Designing a Helical Minibinder Against a NifU Domain

A tyrosine, the only one in the sequence, marks one side of the binding site considered here. The target is a NIF system FeS cluster assembly NifU C-terminal domain-containing protein from Cytophagales, and the binder has 84 residues. All structures and binding effects described below are predicted by computation; none has been measured in the laboratory.

Target sequence: MNSVETNLEDITMRIEASLDNIRPYLEADGGNIRVLGVSDEKVLKLEFVGNCGSCPMSTMTFKAGVEEAIKRSVPEIKSIEVINLS

Starting binder: SNLLSDKEQAKMMKKIEREFKIFIKQAKKVGDVNLAKFTKNHKSFMLFLLQQETESPKQLKKIKKLFKKMEKEFKKAIKKILSQ

Here is the predicted structure of the unmutated complex.
């Protein structure tokens, strides 16, 4: 098992755990968030789905909260790209 | 631990409770049930974020900025509804 792949698995697990704490709030707005992947350069790609991806106020709020949660719990992530459907 | 940060956190939680109560009343007054539900959920989300931010004045400052952005966007949403 090489350390690069093990590190990415650990990073992904911590990302999902962090997002799971936020998902109840996303679901209450009629949406959710999906992890599309983490690049070798540690760029996290996220997608808001449902109402969270189509309402600018909801997208802005949750994007900011997700960014803070990820920076706190997964500091290895260099940047976050949010794929916004609107 | 940082006792000053704990005091600032408590102050911010009280401010969020007070300000979102006003936002929810305004959303109900303009008759937008979805905006009222959304606003209540975002209050809960802001309080959740504050529960997680006990270690750093920097992070509390970022949450204060997020709250100000939310307040601004809520006011824009009300204005848009009233102009339709």

On the target, Tyr25 and Asp29 lie in one helical stretch, Met60 to Arg72 in another, and Cys52 to Ser58 in a loop. The binder meets them with its second and third helices. Each variant is built from the incumbent, the best design so far, and compared with it. Mutations are always in the binder, and residues belong to the binder unless marked as the target's. Because mutations arrive in groups, explanations are inferences.

Variant 1 is H42R/E53G/P57K. In helix 2, His42 hydrogen-bonds to target Asp29 and Glu53 forms a salt bridge with target Arg72, while Pro57 has no steady contact. The variant is inferior by the score. Arg42 pairs with target Asp29, but Gly53 cannot keep its bridge, the pose shifts, and several other contacts disappear. Glycine may also loosen the helix.

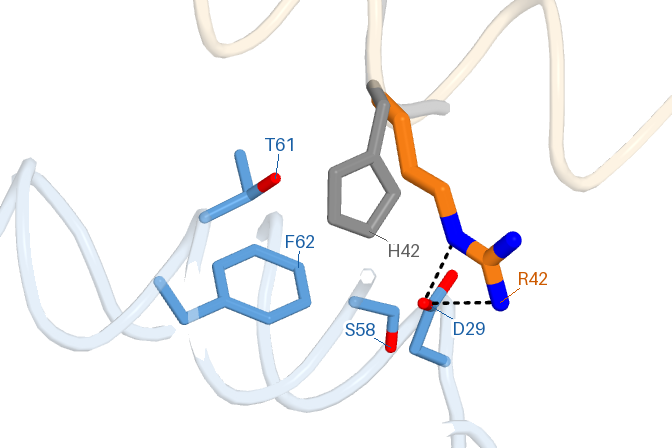
H42R near target Asp29, Ser58, Thr61 and Phe62, with the old side chain gray, the new one orange and target residues blue. These views use one predicted model apiece and draw its polar contacts as dashes; a bond that most other predictions lack is treated as absent in the text.

Variant 2 combines L35Y/H42R/E73L. Leu35 grazes target Met57, His42 rests on target Thr61 and Phe62, and Glu73 lies against target Met57 and Met60. These mutations are predicted to impair binding severely. No reliable pose emerges, so contacts cannot identify the cause.

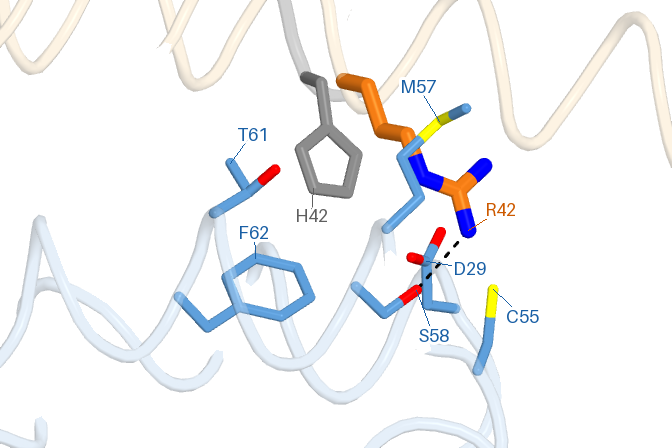
H42R with target Asp29, Met57, Ser58, Thr61 and Phe62.

Variant 3 carries F48H/I63L/K69I. Phe48 touches target Asn21 and Tyr25, Lys69 touches target Met60, and Ile63 has no stable partner. By the score it is about level with the incumbent, which stays. His48 both contacts and hydrogen-bonds to target Tyr25, while Ile69 only brushes the surface. A smaller, polar ring seems acceptable beside the tyrosine.

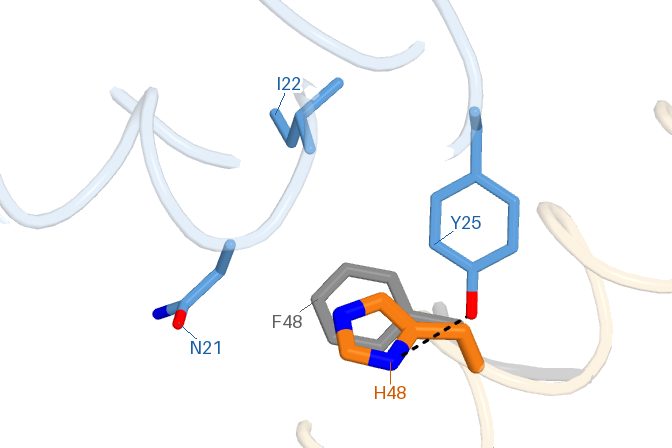
F48H beside target Asn21, Ile22 and Tyr25.

Variant 4 is S44N/F48L/K62Y/K69V. Ser44 and Phe48 flank target Tyr25, Lys62 forms a salt bridge with target Glu68, and Lys69 meets target Met60. Binding is predicted to be impaired. Leu48 and Val69 keep those partners, but Asn44 scarcely reaches the tyrosine, and Tyr62 trades the bridge for contact with target Ala64. Either loss could contribute.

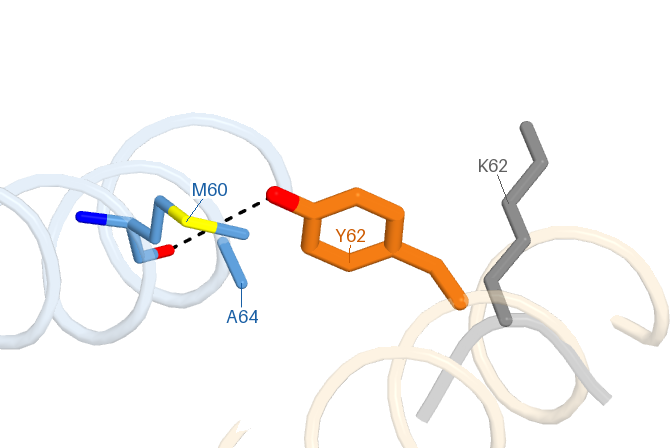
K62Y near target Met60 and Ala64, with the old binder overlaid on the new pose.

Variant 5 brings together H42R/I63L/K69I/E73D. His42 bonds to target Asp29, Ile63 lacks a steady contact, Lys69 touches target Met60, and Glu73 touches target Met57 and Met60. The variant is superior by the score and becomes the incumbent, with all four mutations carried forward. Arg42 forms a salt bridge with target Asp29 and hydrogen-bonds to the backbone of target Ser58. The shorter Asp73 bonds to that serine's backbone and side chain, while Leu35 and Phe38 gain contacts on the target loop. This polar network plausibly secures the loop. Since H42R also appears in two inferior variants, any benefit from it depends on context.

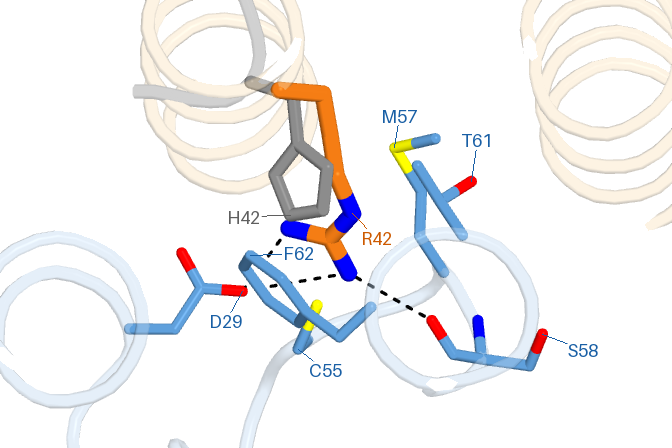
H42R among target Asp29, Cys55, Met57, Ser58, Thr61 and Phe62.

Variant 6 adds A10E/F48H/L66I. Ala10, in helix 1, has no steady target contact; Phe48 touches target Asn21 and Tyr25; and Leu66, in helix 3, covers target Thr61, Ala64 and Gly65. The set is predicted to improve binding, and all three mutations pass into the new incumbent. His48 keeps both partners, Ile66 meets target Ala64 and Glu68, and Glu10 makes no lasting contact. Glu55 gains a salt bridge with target Arg72, so a small repositioning may underlie the gain.

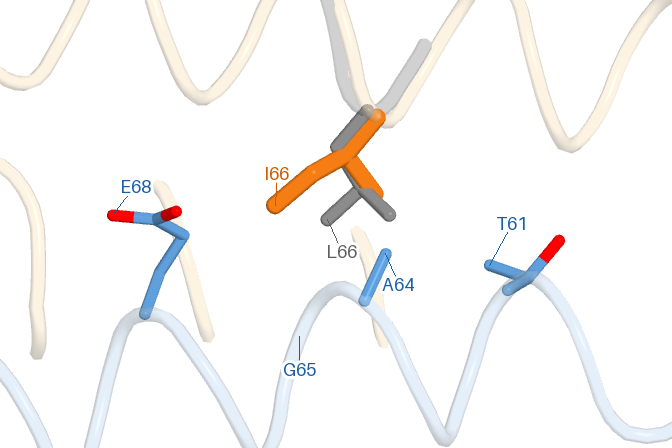
L66I against target Thr61, Ala64, Gly65 and Glu68.

Variant 7 is R42N/H48F/D73E. Arg42 pairs with target Asp29, His48 adjoins target Tyr25, and Asp73 bonds to target Ser58. The result is inferior by the score. Phe48 preserves the histidine's contacts, and Asn42 hydrogen-bonds to target Ser58 and Thr61, but the salt bridge is gone and Glu73 does not bond to the serine. Charge at 42 and length at 73 may both matter.

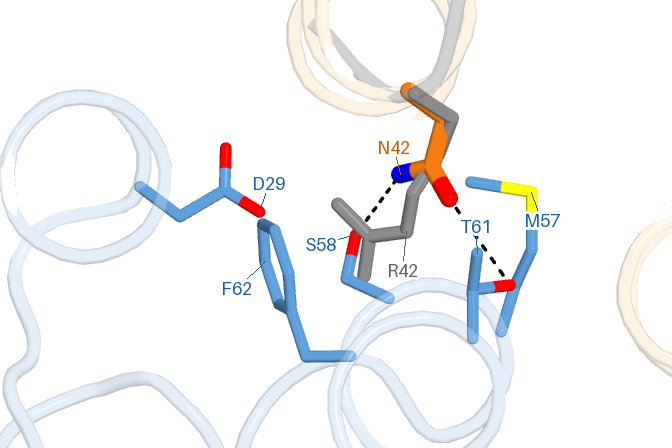
R42N with target Asp29, Met57, Ser58, Thr61 and Phe62.

Variant 8 introduces F38M/E53K/E55K/I69L. Phe38 spans target Asp29, Cys52, Cys55 and Pro56, both glutamates pair with target Arg72, and Ile69 touches target Met60. Predicted binding is greatly impaired. Leu69 keeps its contact, but Met38 leaves the cysteines and both salt bridges vanish. Two lysines near an arginine probably turn attraction into repulsion.

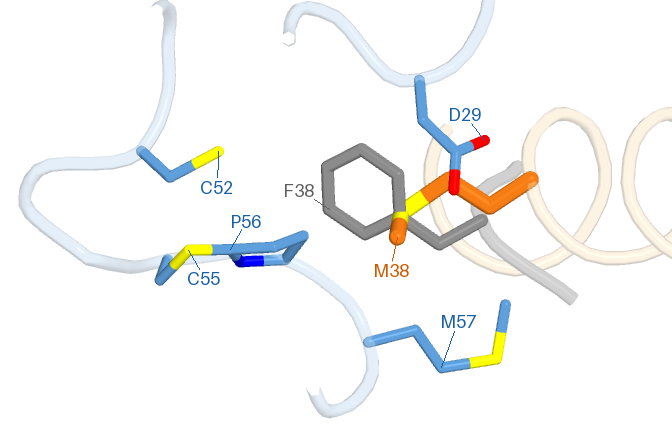
F38M near target Asp29, Cys52, Cys55, Pro56 and Met57.

Variant 9 carries L35F/K62R/I69N/D73W. Leu35 lies on target Pro56 and Met57, Lys62 on target Glu68, and Ile69 on target Met60, while Asp73 bonds to target Ser58. The score finds this variant inferior. Arg62 gains a salt bridge to target Glu68, yet Phe35 disengages and Asn69 makes only faint contact. Trp73 rests on target Met57 and Thr61, where its bulk apparently does not repay the lost hydrogen bonds.

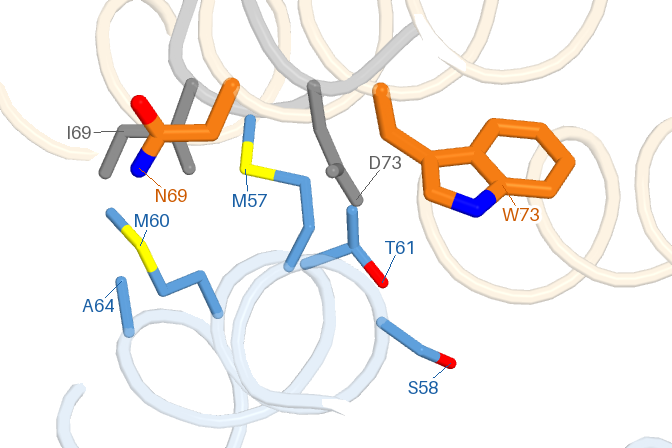
D73W and I69N facing target Met57, Ser58, Met60, Thr61 and Ala64.

Variant 10 is F38W/R42K/E53Q/A77G. Phe38 and Ala77 touch target Pro56, while Arg42 and Glu53 pair with target Asp29 and Arg72, respectively. It proves far inferior by the score. Trp38 meets only target Cys55 and Met57, Gly77 hardly reaches the proline, and both of those salt bridges are lost. Lys42 instead bonds to target Thr61, suggesting that positive charge alone does not reproduce arginine's branched, hydrogen-bonding tip.

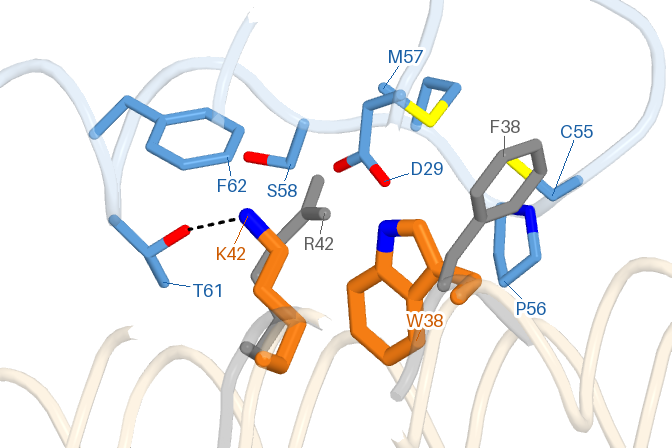
R42K and F38W with target Asp29, Cys55, Pro56, Met57, Ser58 and Thr61.

Variant 11 combines N41F/Q52L/I69F. Asn41 hydrogen-bonds to target Asp29 and the backbone of target Tyr25, Gln52 skims target Arg72, and Ile69 touches target Met60. The mutations are predicted to impair binding sharply, and the complex cannot be modelled with confidence. Phenylalanine cannot supply the asparagine's hydrogen bonds, which is one possible cause.

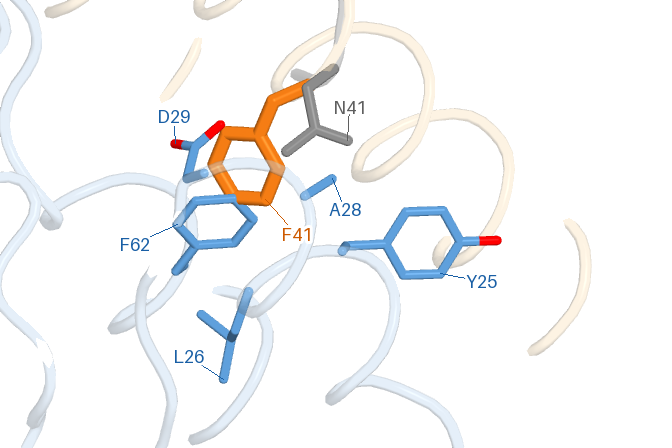
N41F near target Tyr25, Ala28 and Asp29, with the variant overlaid on the incumbent's pose.

Variant 12 is F45I/E55Q/I66V/A77M. Phe45 sits among target Ile22, Tyr25, Thr61, Phe62 and Gly65. Glu55 pairs with target Arg72, Ile66 meets target Ala64 and Glu68, and Ala77 meets target Pro56. By the score it is much inferior, and its placement is uncertain. Isoleucine may fail to match the shape of the space the ring fills between the target's helices.

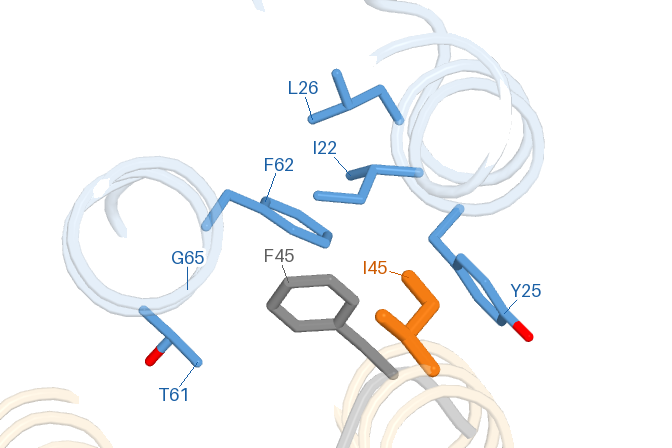
F45I among target Ile22, Tyr25, Thr61, Phe62 and Gly65, superimposed on the incumbent's pose.

Variant 13 carries L35A/F38L/H48F. Leu35 and Phe38 together cover the target loop, and His48 touches target Asn21 and Tyr25. Binding is predicted to be heavily impaired. Phe48 retains its partners, but Ala35 has no steady contact and Leu38 reaches only target Asp29. Shrinking both side chains likely leaves the loop unsupported.

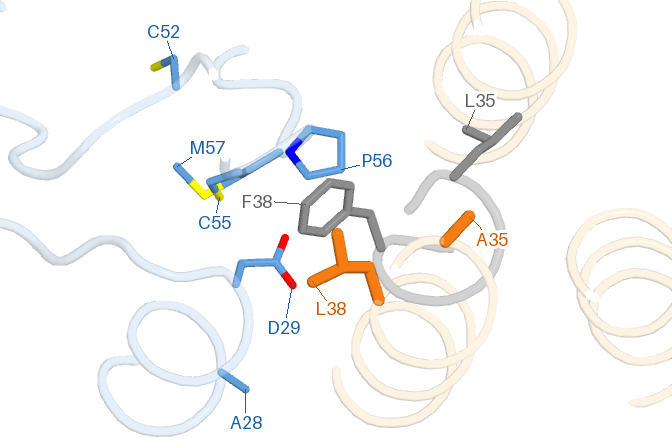
F38L and L35A beside target Asp29, Cys52, Cys55, Pro56 and Met57.

Variant 14 makes the mutations L35F/F38L/R42L/F45V along one face of helix 2. The original side chains contact the target's loop, its Asp29 and the space beside its Tyr25. The variant is far inferior by the score and has no dependable pose. Removing a salt bridge and two central rings together probably costs too much.

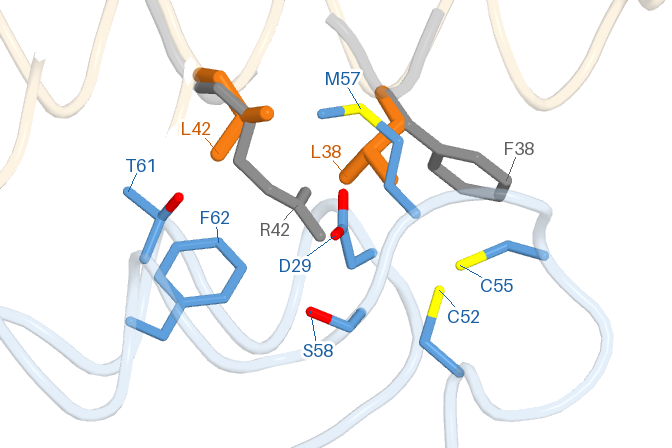
F38L and R42L near target Asp29, Cys52, Cys55 and Ser58, placed on the incumbent's pose.

Variant 15 is Q52D/E53R/M70D/A77V. Gln52 grazes target Arg72 and Glu53 pairs with it, while Met70 touches target Thr61 and Ala77 touches target Pro56. A large impairment of binding is predicted, with no trustworthy structure. Arg53 would face a like charge and Asp70 would put a charge in place of a nonpolar contact, though neither effect is isolated.

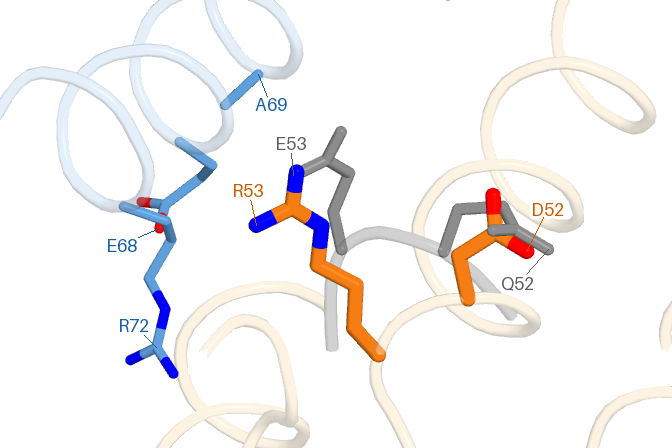
E53R and Q52D near target Glu68, Ala69 and Arg72.

Variant 16 combines R42N/H48Y/I66V. Arg42 links target Asp29 and Ser58, His48 adjoins target Asn21 and Tyr25, and Ile66 lies on target Ala64 and Glu68. The score marks it as far inferior. Tyr48 keeps its partners and Val66 meets target Ala64 and Gly65. Asn42 bonds to the serine but loses the aspartate, and Glu55 loses target Arg72, so the two missing salt bridges are a plausible explanation.

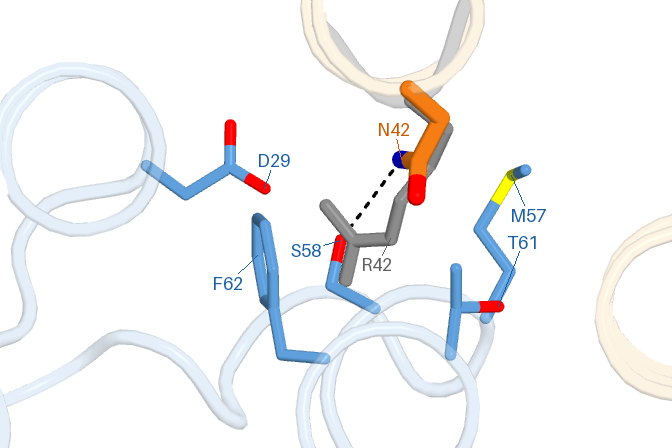
R42N near target Asp29, Met57, Ser58, Thr61 and Phe62.

Variant 17 introduces F38R/E55A/M70F. Phe38 covers the target's cysteines and Pro56, Glu55 pairs with target Arg72, and Met70 touches target Thr61. This combination is predicted to impair binding. Arg38 gains a salt bridge and a backbone hydrogen bond with target Asp29, and Phe70 adds contact with target Met57. These gains seemingly fail to offset reduced coverage of the loop and the bridge lost at 55.

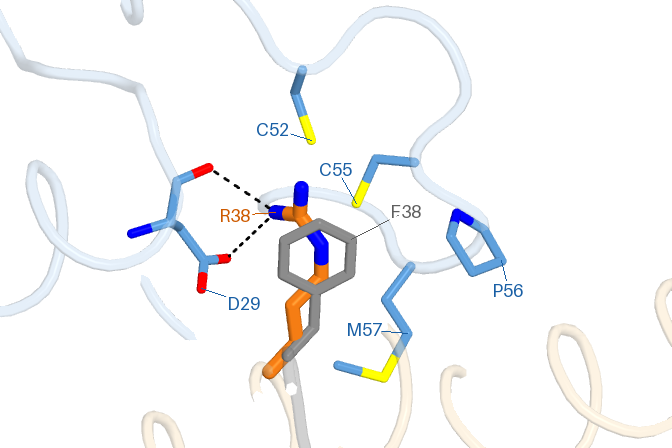
F38R with target Asp29, Cys52, Cys55, Pro56 and Met57.

Variant 18 is L35F/S44G/F45Y/Q59T. Leu35 touches target Pro56 and Met57, Ser44 touches target Tyr25, Phe45 lies between the target's helices, and Gln59 rests on target Arg72. It is inferior by the score, and by a wide margin. Phe35 keeps only the methionine, Gly44 and Thr59 retain little contact, Tyr45 loses target Gly65, and the Glu53 salt bridge breaks. The added hydroxyl may fit poorly in a largely nonpolar space, and glycine may weaken the helix.

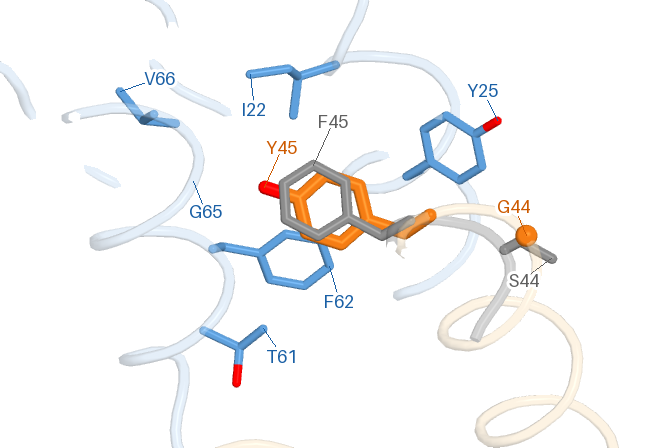
F45Y and S44G with target Ile22, Tyr25, Thr61, Phe62, Gly65 and Val66.

The best design overall is variant 6, which carries A10E/H42R/F48H/I63L/L66I/K69I/E73D. It is far superior to the starting binder by the score, and its interface is predicted with confidence.

Final binder: SNLLSDKEQEKMMKKIEREFKIFIKQAKKVGDVNLAKFTKNRKSFMLHLLQQETESPKQLKKLKKIFKIMEKDFKKAIKKILSQ

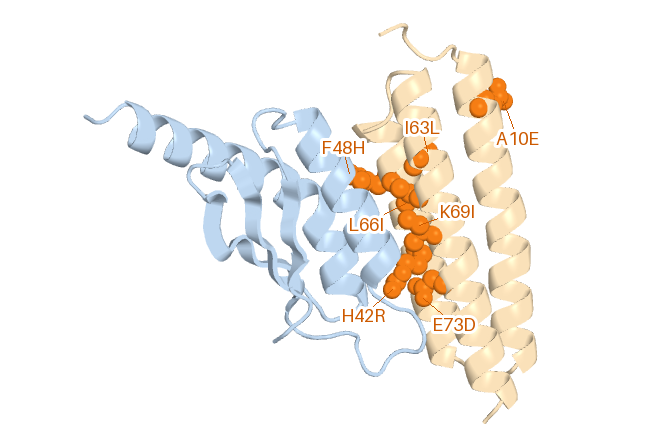
The final complex, with the target pale blue, the binder pale orange and side chains that differ from the start as orange spheres.

The predictions favor a nonpolar core on helix 2: phenylalanine at 45 between the target's helices, and phenylalanine at 38 with leucine at 35 against its loop. Beside that core they favor a precise polar network, with Asn41 and Arg42 engaging target Asp29, and Arg42 and a short aspartate at 73 bonding to target Ser58. Target Arg72 is best met by glutamates at 53 and 55. On helix 3, Ile66, Ile69, Met70 and Ala77 supply nonpolar contacts, while position 48, beside target Tyr25, appears to accept histidine or phenylalanine.

The predictions argue against resizing the side chains at 35, 38 and 45, removing the hydrogen-bonding groups at 41, 42 and 73, placing positive charge opposite target Arg72, and putting glycine into the contact helices. Each of these preferences rests on mutations made in combination, so the overall pattern is firmer than the verdict on any single residue.